A tryptophan on a helix, followed directly by two aspartates, marked the site on the target, a helix-turn-helix domain protein. A nanobody directed at this site was mutated in steps, each made on the best design so far, called the template. All structures and binding effects described here were computed, and none was measured in an experiment.

Target sequence: MAEKEYEGIGYRMNRFRCNKRMTRTDLSNVTGIPVDKIISYERGLELPTELEMLKISIVLEVHWDDIIFPGGRPQYV

Starting nanobody: DVQLQASGGGSVQAGGSLRLSCVASQNTSSLYAMGWYRQVPGSQRERVALIFESSTSYAGSVEGRFTISRDNAKNSIYLQMNNLKPEDSAVYYCRALNSYTYWGQGTQVTVSS

Predicted starting complex, target first:
Amino acid sequence: MAEKEYEGIGYRMNRFRCNKRMTRTDLSNVTGIPVDKIISYERGLELPTELEMLKISIVLEVHWDDIIFPGGRPQYV
Amino acid sequence: DVQLQASGGGSVQAGGSLRLSCVASQNTSSLYAMGWYRQVPGSQRERVALIFESSTSYAGSVEGRFTISRDNAKNSIYLQMNNLKPEDSAVYYCRALNSYTYWGQGTQVTVSS
């Protein structure tokens, strides 16, 4: 039987963005993603495309697996 | 609701190989990301190999030895495990996610020296 949990991709995006002290508009301007899409992603209403997720991860200086998967990456070297 | 069925575990001597399979009950093309985790008793599940569209990520301890792959026609992901070591012994779980996260039942991998 598979376990089911509420997914927090949008929550983690929000937390990483705030840690960089960026507004949603700041993120929009640097990534080229419309601000209403960023709002939708952070509220969990839609998920970023592969290209959008990669752009977000670069700008926020985190790896995509830290955004998509809870618990982050395994230990770095 | 997505159900995941993991299989392919077993016992093998160090240096051997195993291939794990995870079949989803519905289209894997509708799943945002999938992956394999493992757990040793008394510890939290740790990420082993992750796949997100064309991108993959591996734990450092398995990089170069394990390969994750995805076959949407069979609604499955796989973990090819080569050059297995005793420290790879664990219960392996597959995971899939969209707006929700789903876990499969575990499959035991035991590597003896």
């Amino acid at each position: 039987m598979a376990e089911k949990e509420y997914e927090g991709i949008g929550y983690r995006m929000n937390r990483f963005r705030c840690n960089k002290r960026m507004t949603r508009t700041d993120l929009s301007n640097v990534t080229g993603i419309p601000v209403d899409k960023i709002i939708s992603y952070e509220r969990g209403l839609e998920l970023p495309t592969e290209l959008e997720m990669l752009k977000i991860s670069i700008v926020l200086e985190v790896h995509w697996d830290d955004i998509i998967f809870p618990g982050g990456r395994p230990q770095y070297v | 609701d997505v159900q995941l069925q993991a299989s392919g575990g077993g016992s093998v001597q160090a240096g051997g190989s195993l291939r794990l399979s995870c079949v989803a009950s519905q289209n894997t093309s509708s799943l945002y990301a999938m992956g394999w985790y493992r757990q040793v008793p008394g510890s939290q599940r740790e990420r082993v190999a992750l796949i997100f569209e064309s991108s993959t990520s591996y734990a450092g301890s398995v990089e170069g030895r394990f390969t994750i792959s995805r076959d949407n026609a069979k609604n499955s992901i796989y973990l090819q495990m080569n050059n297995l070591k005793p420290e790879d012994s664990a219960v392996y779980y597959c995971r899939a996610l969209n707006s929700y996260t789903y876990w499969g039942q575990g499959t035991q991998v035991t590597v003896s020296s």

Residues are numbered sequentially along each chain, not by an antibody scheme, and every mutation was made in the binder. In the starting model, CDR1 reached a hydrophobic patch around target Leu47 and Ile68, CDR2 lay against target Glu50, Trp64 and Asp65, and CDR3 ran along the target's N-terminal strand.

The first step put tryptophan in place of Leu50, which touched target Trp64, Asp65 and Phe69, and asparagine in place of Tyr100, which rested on target Lys4, Glu5 and Tyr6. The pair was predicted to be a setback. The variant could not be placed reliably on the target, so no contacts explained the result and neither mutation could be singled out.

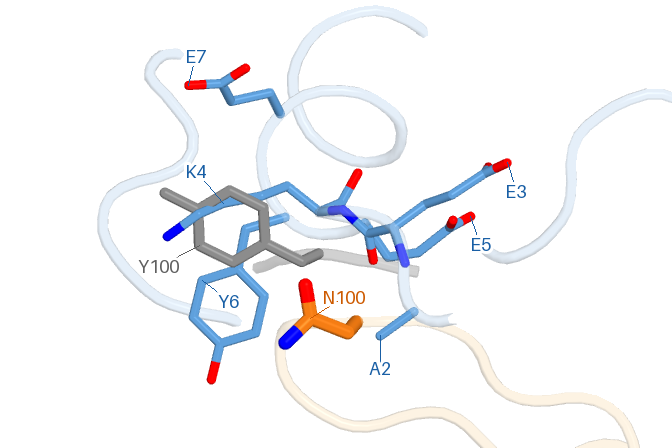
Asparagine (orange) in place of Tyr100 (gray), with target Lys4, Glu5, Tyr6 and their neighbours in blue. Dashes in these pictures mark polar contacts in a single prediction; only those that persist from model to model count as bonds in the text.

Histidine was next tried in place of Leu97, which lay against target Ile68 and Phe69. The computed verdict for binding was no change, and the template stayed. The histidine met target Ile9 instead, perhaps trading one modest contact for another.

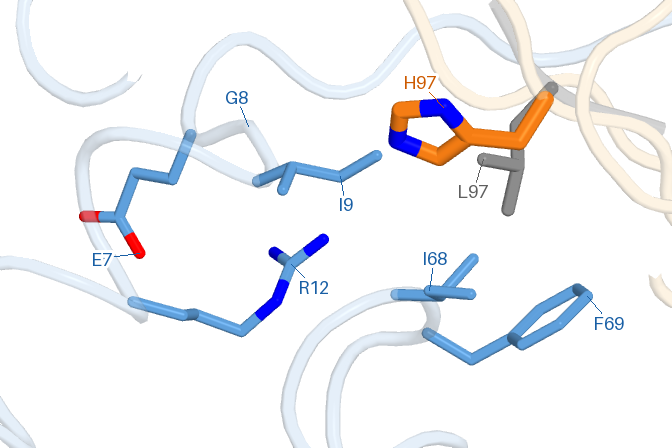
Histidine in place of Leu97, with target Ile9, Ile68 and Phe69.

Histidine then went in place of Glu53, which sat against target Glu50. In the model, this variant looked like a better binder than the template, and it was carried forward. The histidine still touched target Glu50, so the gain probably came from ending the repulsion between neighbouring carboxylates.

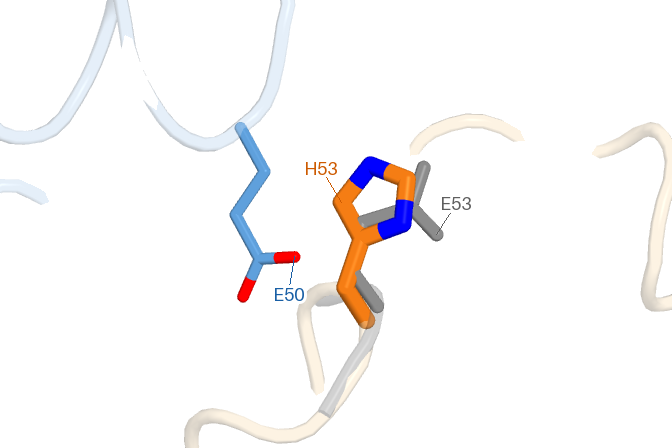
Histidine in place of Glu53, with target Glu50.

The next step combined phenylalanine in place of Tyr32 with aspartate in place of Tyr100. Tyr32 nestled among target Ile9, Leu47, Pro48 and Ile68 and hydrogen-bonded to the Pro48 backbone, while Tyr100 covered target Lys4 through Tyr6. Binding was expected to be severely compromised, and both tyrosines were retained. No dependable bound structure emerged. Phenylalanine lacks the hydroxyl for that hydrogen bond, and aspartate would bring a negative charge near target Glu5, so either could have contributed.

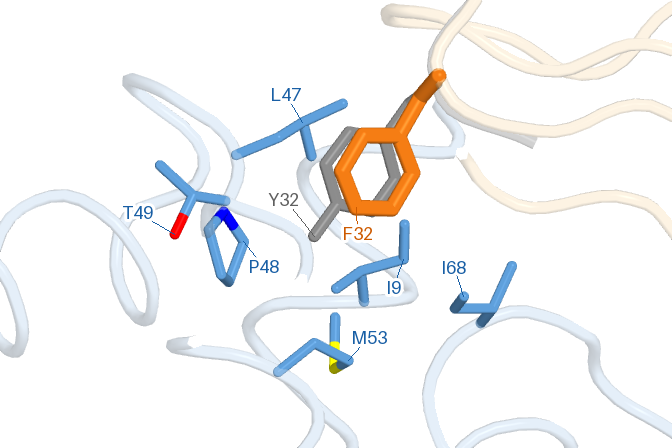
Phenylalanine in place of Tyr32, with target Ile9, Leu47, Pro48 and Ile68.

Arginine was introduced in place of Ser55, which leaned on target Trp64. The predicted affinity improved, and the variant became the template. The arginine formed a salt bridge with target Glu50 and lay along target Leu54 and Trp64, although binder Ser54 lost a hydrogen bond to that glutamate. A long aliphatic stem with a positive tip appeared to suit a hydrophobic surface bordered by an acid.

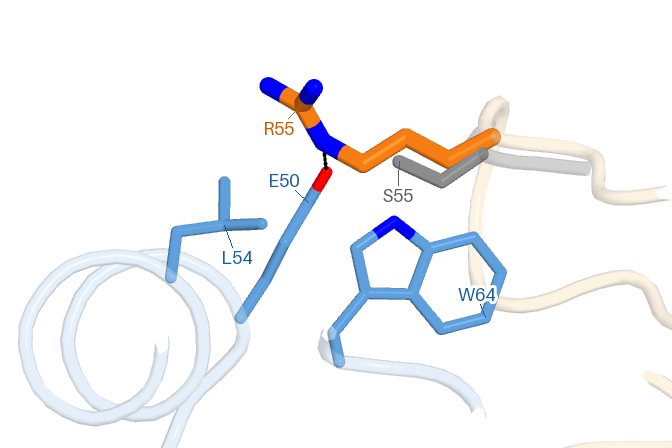
Arginine in place of Ser55, with target Glu50, Leu54 and Trp64.

Asparagine in place of Arg55, the partner of target Glu50, was paired with tyrosine in place of Asn98, which only grazed target Glu7 and Leu47. The model rated this a likely setback, and it was dropped. Asn55 kept the contacts with target Leu54 and Trp64 but offered Glu50 a hydrogen bond instead of a salt bridge. Tyr98 brushed target Tyr6, and binder Ser99 lost its backbone bond to target Glu7. Either loss may have outweighed a new salt bridge from binder Arg95 to target Glu5.

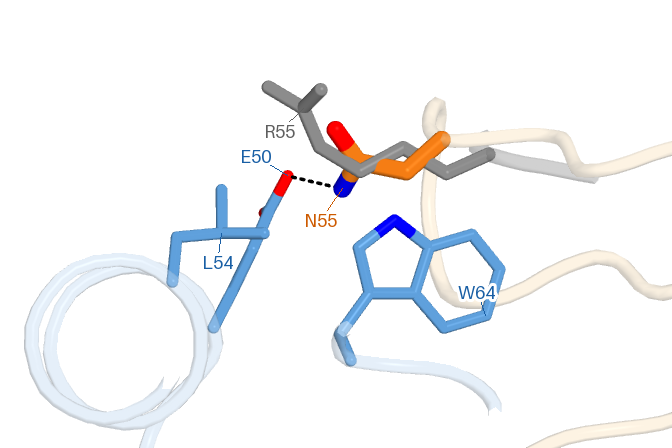
Asparagine in place of Arg55, with target Glu50, Leu54 and Trp64.

Serine was tested in place of Thr101, which touched target Glu7 and shared a backbone hydrogen bond with target Glu5. The predicted verdict for binding was no change, so threonine remained. Serine gave up the Glu7 contact but preserved the backbone bond, suggesting that the threonine's methyl group added little.

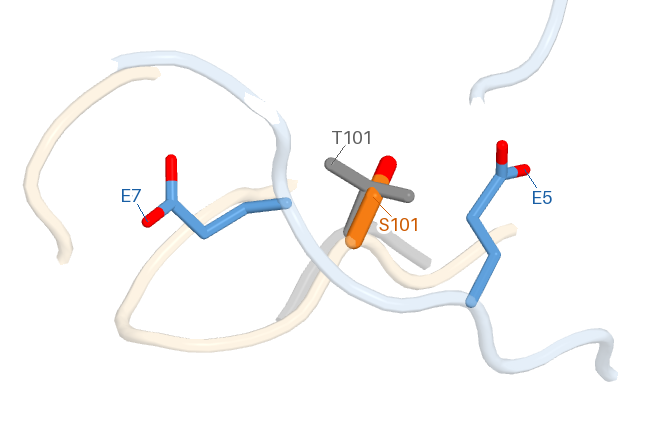
Serine in place of Thr101, with target Glu5 and Glu7.

Lysine in place of Leu50, which contacted target Trp64, Asp65 and Phe69, came together with serine in place of Tyr102, which rested on target Lys4. The modelled variant looked like a far worse binder than the template and was set aside. The lysine retained only target Phe69, and the serine found no lasting partner. The nanobody also shifted, breaking links from its framework to target Lys4, Asp65 and Pro70. A charge among aromatic rings was a plausible cause, though this step did not separate the mutations.

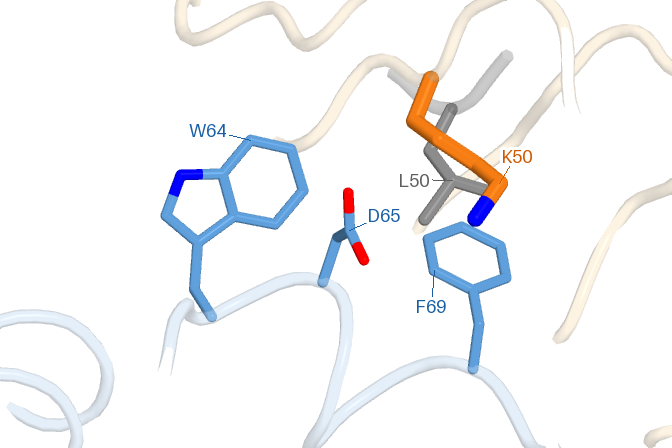
Lysine in place of Leu50, with target Trp64, Asp65 and Phe69.

Another step put tyrosine in place of His53, beside target Glu50, and glutamate in place of Tyr100, over target Lys4 through Tyr6. By the prediction, binding would probably be compromised, and neither was kept. Tyr53 still met target Glu50, but Glu100 scarcely reached target Lys4. The salt bridge from binder Asp1 to that lysine disappeared, as did CDR3 contacts with target Glu7. The losses clustered along the strand, which pointed toward Glu100 without proving it responsible.

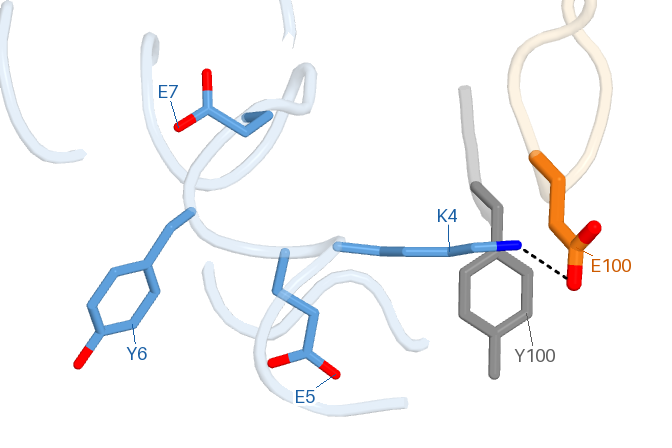
Glutamate in place of Tyr100, with target Lys4, Glu5, Tyr6 and Glu7.

Valine went in place of Phe52, whose ring lay among target Glu50, Met53, Trp64 and Ile68. The computed affinity declined sharply, and phenylalanine stayed. Valine reached only target Trp64 and Ile68, and binder Tyr32 no longer pressed against target Pro48. The smaller side chain probably left this hydrophobic hollow underfilled.

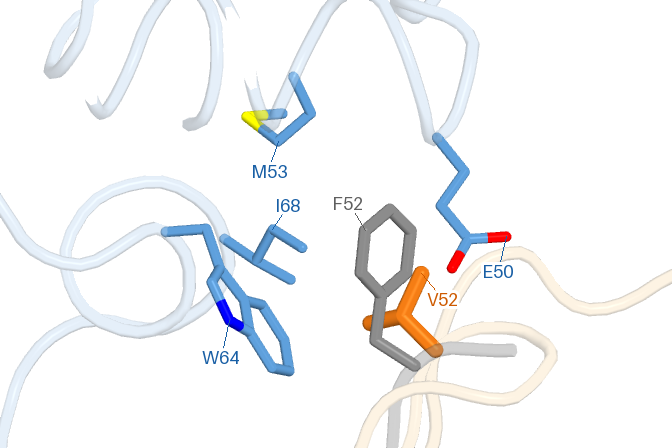
Valine in place of Phe52, with target Glu50, Met53, Trp64 and Ile68.

Isoleucine in place of Arg55, which spanned target Glu50, Leu54 and Trp64, was combined with phenylalanine in place of Tyr100, on target Lys4 through Tyr6. This was a likely setback for predicted binding, and the template stood. Phenylalanine reproduced the tyrosine's contacts, whereas isoleucine held target Leu54 and Trp64 without the salt bridge. The missing charge seemed the likelier cause, although a role for the tyrosine hydroxyl was not excluded.

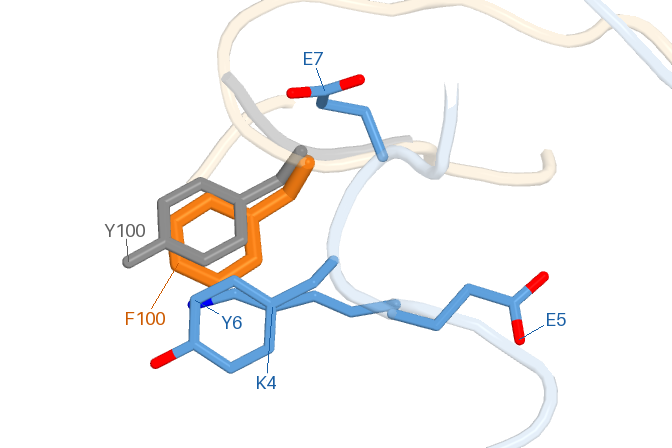
Phenylalanine in place of Tyr100, with target Lys4, Glu5, Tyr6 and Glu7.

Valine was tried in place of Tyr32, which now touched target Met53 as well as Ile9, Leu47, Pro48 and Ile68. The computed verdict for binding was severe impairment, and the mutation was discarded. The model settled on no trustworthy arrangement of the complex. Valine was presumably too short to span the patch, and its side chain could not hydrogen-bond to the target backbone.

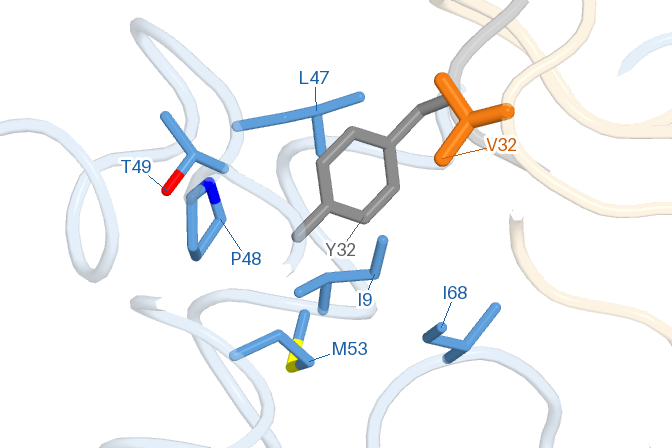
Valine in place of Tyr32, with target Ile9, Leu47, Pro48, Met53 and Ile68.

Glutamine in place of Leu97, then touching target Glu7, Ile9 and Phe69, was paired with leucine in place of Ser99, whose backbone bonded to that of target Glu7. In the prediction, this variant looked like a better binder than the template, and both mutations were carried forward. Gln97 touched only target Ile9, while Leu99 gave up the backbone bond and spread over the target loop from Gly44 to Leu47. That added surface may have supplied the gain, but neither mutation was tested alone. Binder Arg95 now lay near target Arg12.

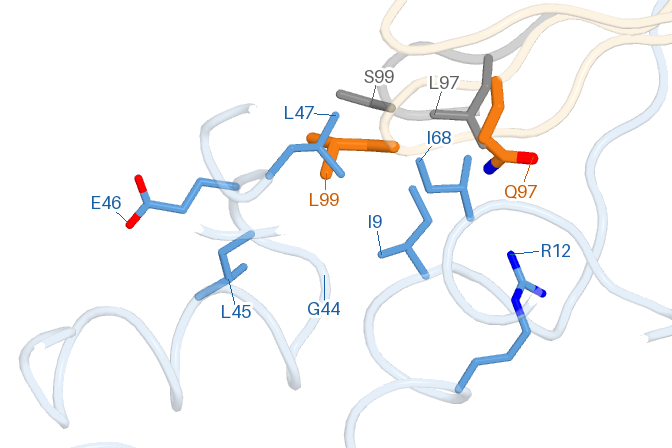
Glutamine in place of Leu97 and leucine in place of Ser99, with target Ile9, Arg12 and Gly44 through Leu47.

Isoleucine followed in place of Tyr32, which still filled its hydrophobic patch and bonded to the backbone of target Pro48. According to the model, binding would probably be badly compromised, so tyrosine remained. Isoleucine contacted only target Leu47, which suggested that hydrophobicity could not substitute for the reach of the ring and its hydroxyl.

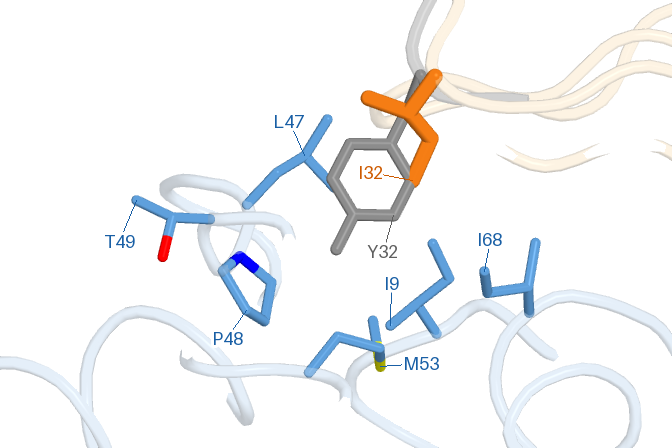
Isoleucine in place of Tyr32, with target Ile9, Leu47, Pro48, Met53 and Ile68.

Tryptophan was put in place of Arg55, which bridged to target Glu50 and lay on Leu54 and Trp64. The predicted affinity declined steeply, and arginine was retained. The indole touched target Glu50, Met53, Leu54 and Trp64, but the salt bridge was gone and the nanobody moved. Despite some new contacts elsewhere, binder Tyr32 lost its hold on target Ile9 and Pro48. Accommodating the bulky ring apparently came at the expense of CDR1.

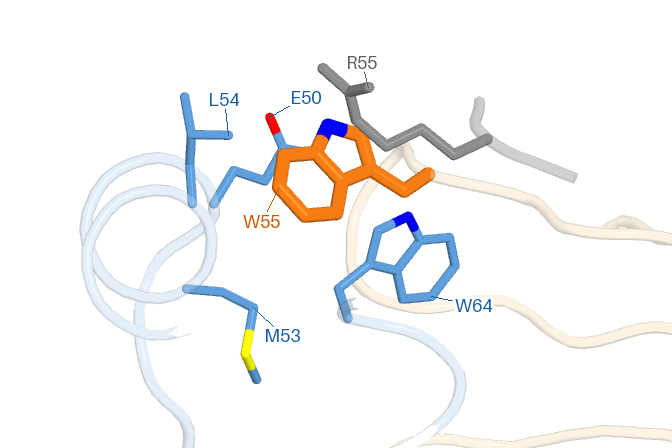
Tryptophan in place of Arg55, with target Glu50, Met53, Leu54 and Trp64.

Asparagine was then tested in place of Tyr32, amid target Ile9, Leu47, Pro48, Met53 and Ile68. It was predicted to be a large setback and was not adopted. Asparagine reached only target Leu47 and made no bond to the Pro48 backbone. A polar group on a short side chain seemed unable to do the tyrosine's work.

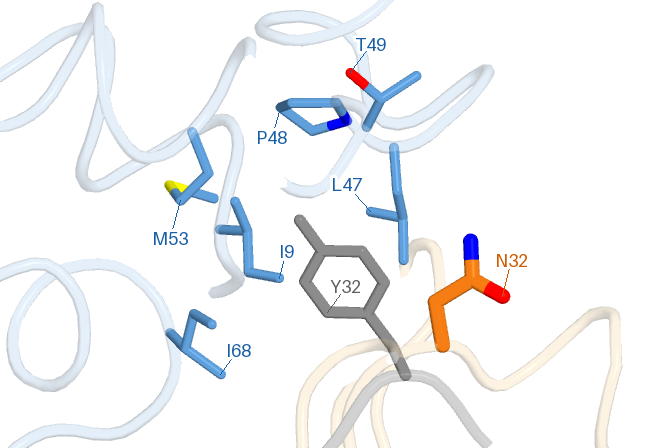
Asparagine in place of Tyr32, with target Ile9, Leu47, Pro48, Met53 and Ile68.

Serine was tried on its own in place of Tyr102, which in this template touched target Ala2. The modelled verdict for binding was no change, and the template stayed. Serine made no persistent contact, while binder Gln97 picked up target Ile68. The tyrosine thus appeared dispensable, which implicated Lys50 in the earlier pairing, although the template had changed since then.

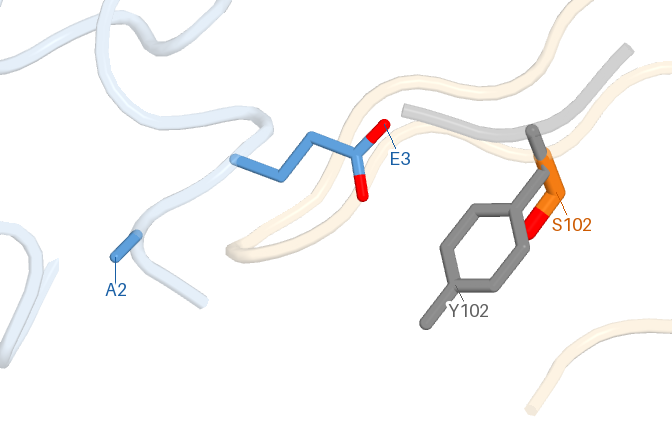
Serine in place of Tyr102, with target Ala2 and Glu3.

Threonine went in place of Arg95, which rested on target Phe69 and Pro70 close to target Arg12. The computed variant looked like a better binder than the template and replaced it. Threonine kept the Phe69 contact, probably while relieving repulsion between the arginines. Binder Arg47 gained hydrogen bonds to the backbone of target Phe69 and Pro70, and binder His53 gained one to target Glu50, though CDR3 lost touch with target Ile9 and Leu45.

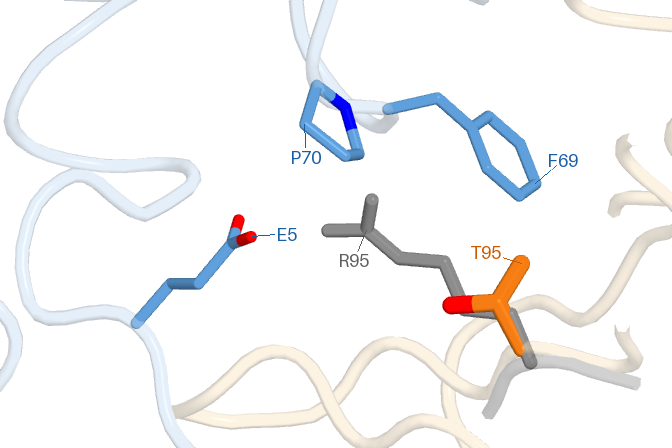
Threonine in place of Arg95, with target Glu5, Phe69 and Pro70.

Aspartate was introduced in place of Asn98, which only skimmed target Ile9 and Leu47. Binding was expected to be essentially untouched, and asparagine stayed. The aspartate was just as peripheral, which may explain the tolerance, even though contacts with target Lys4 and Pro70 were lost elsewhere.

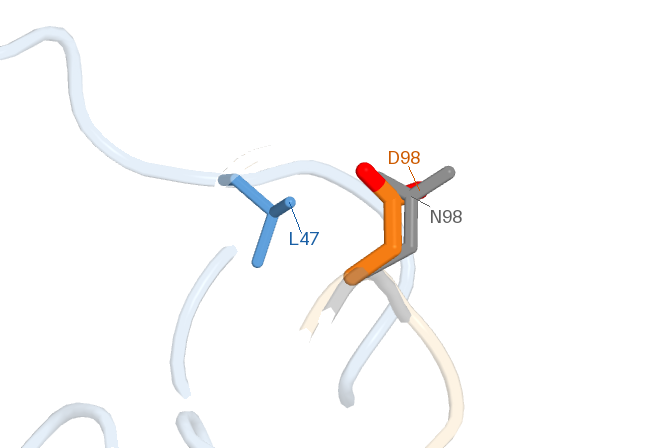
Aspartate in place of Asn98, with target Leu47.

The best design overall carried histidine in place of Glu53, arginine in place of Ser55, threonine in place of Arg95, glutamine in place of Leu97 and leucine in place of Ser99. It was predicted to bind far better than the starting nanobody, and its interface was modelled with confidence.

Final nanobody: DVQLQASGGGSVQAGGSLRLSCVASQNTSSLYAMGWYRQVPGSQRERVALIFHSRTSYAGSVEGRFTISRDNAKNSIYLQMNNLKPEDSAVYYCTAQNLYTYWGQGTQVTVSS

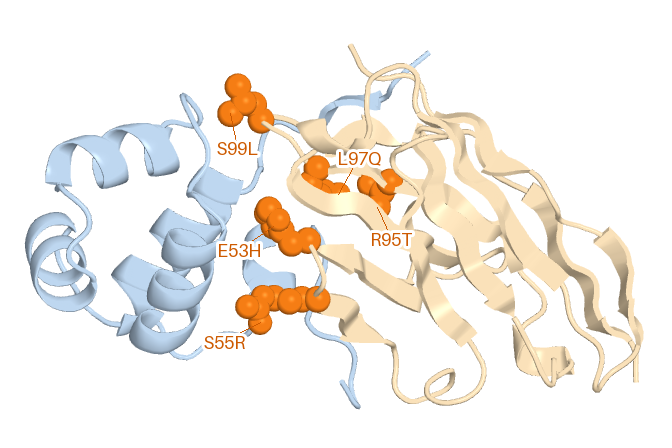
The final complex, with the target in pale blue, the binder in pale orange and the side chains that differ from the start as orange spheres.

Taken together, the predictions favored a binder anchored by aromatic side chains: Tyr32, spanning the hydrophobic patch and bonding to the backbone of target Pro48, and Phe52, set against target Met53, Trp64 and Ile68. Near target Glu50, they preferred histidine to an acid at binder position 53, and a long, positive arginine at 55. Near target Arg12, they preferred a small neutral residue at binder position 95. On the weaker evidence of paired mutations, they also favored binder Leu50, Tyr100, and Leu99 together with Gln97. Binder Arg47 formed salt bridges with target Asp65 and Asp66 but was never varied, while binder positions 97, 98, 101 and 102 each tolerated a substitution. The predictions argued against smaller side chains at binder positions 32 and 52, a bulky ring at 55, like charges facing target Glu50 or Arg12 and, less certainly, lysine or tryptophan at binder position 50 and small polar or acidic residues at 100.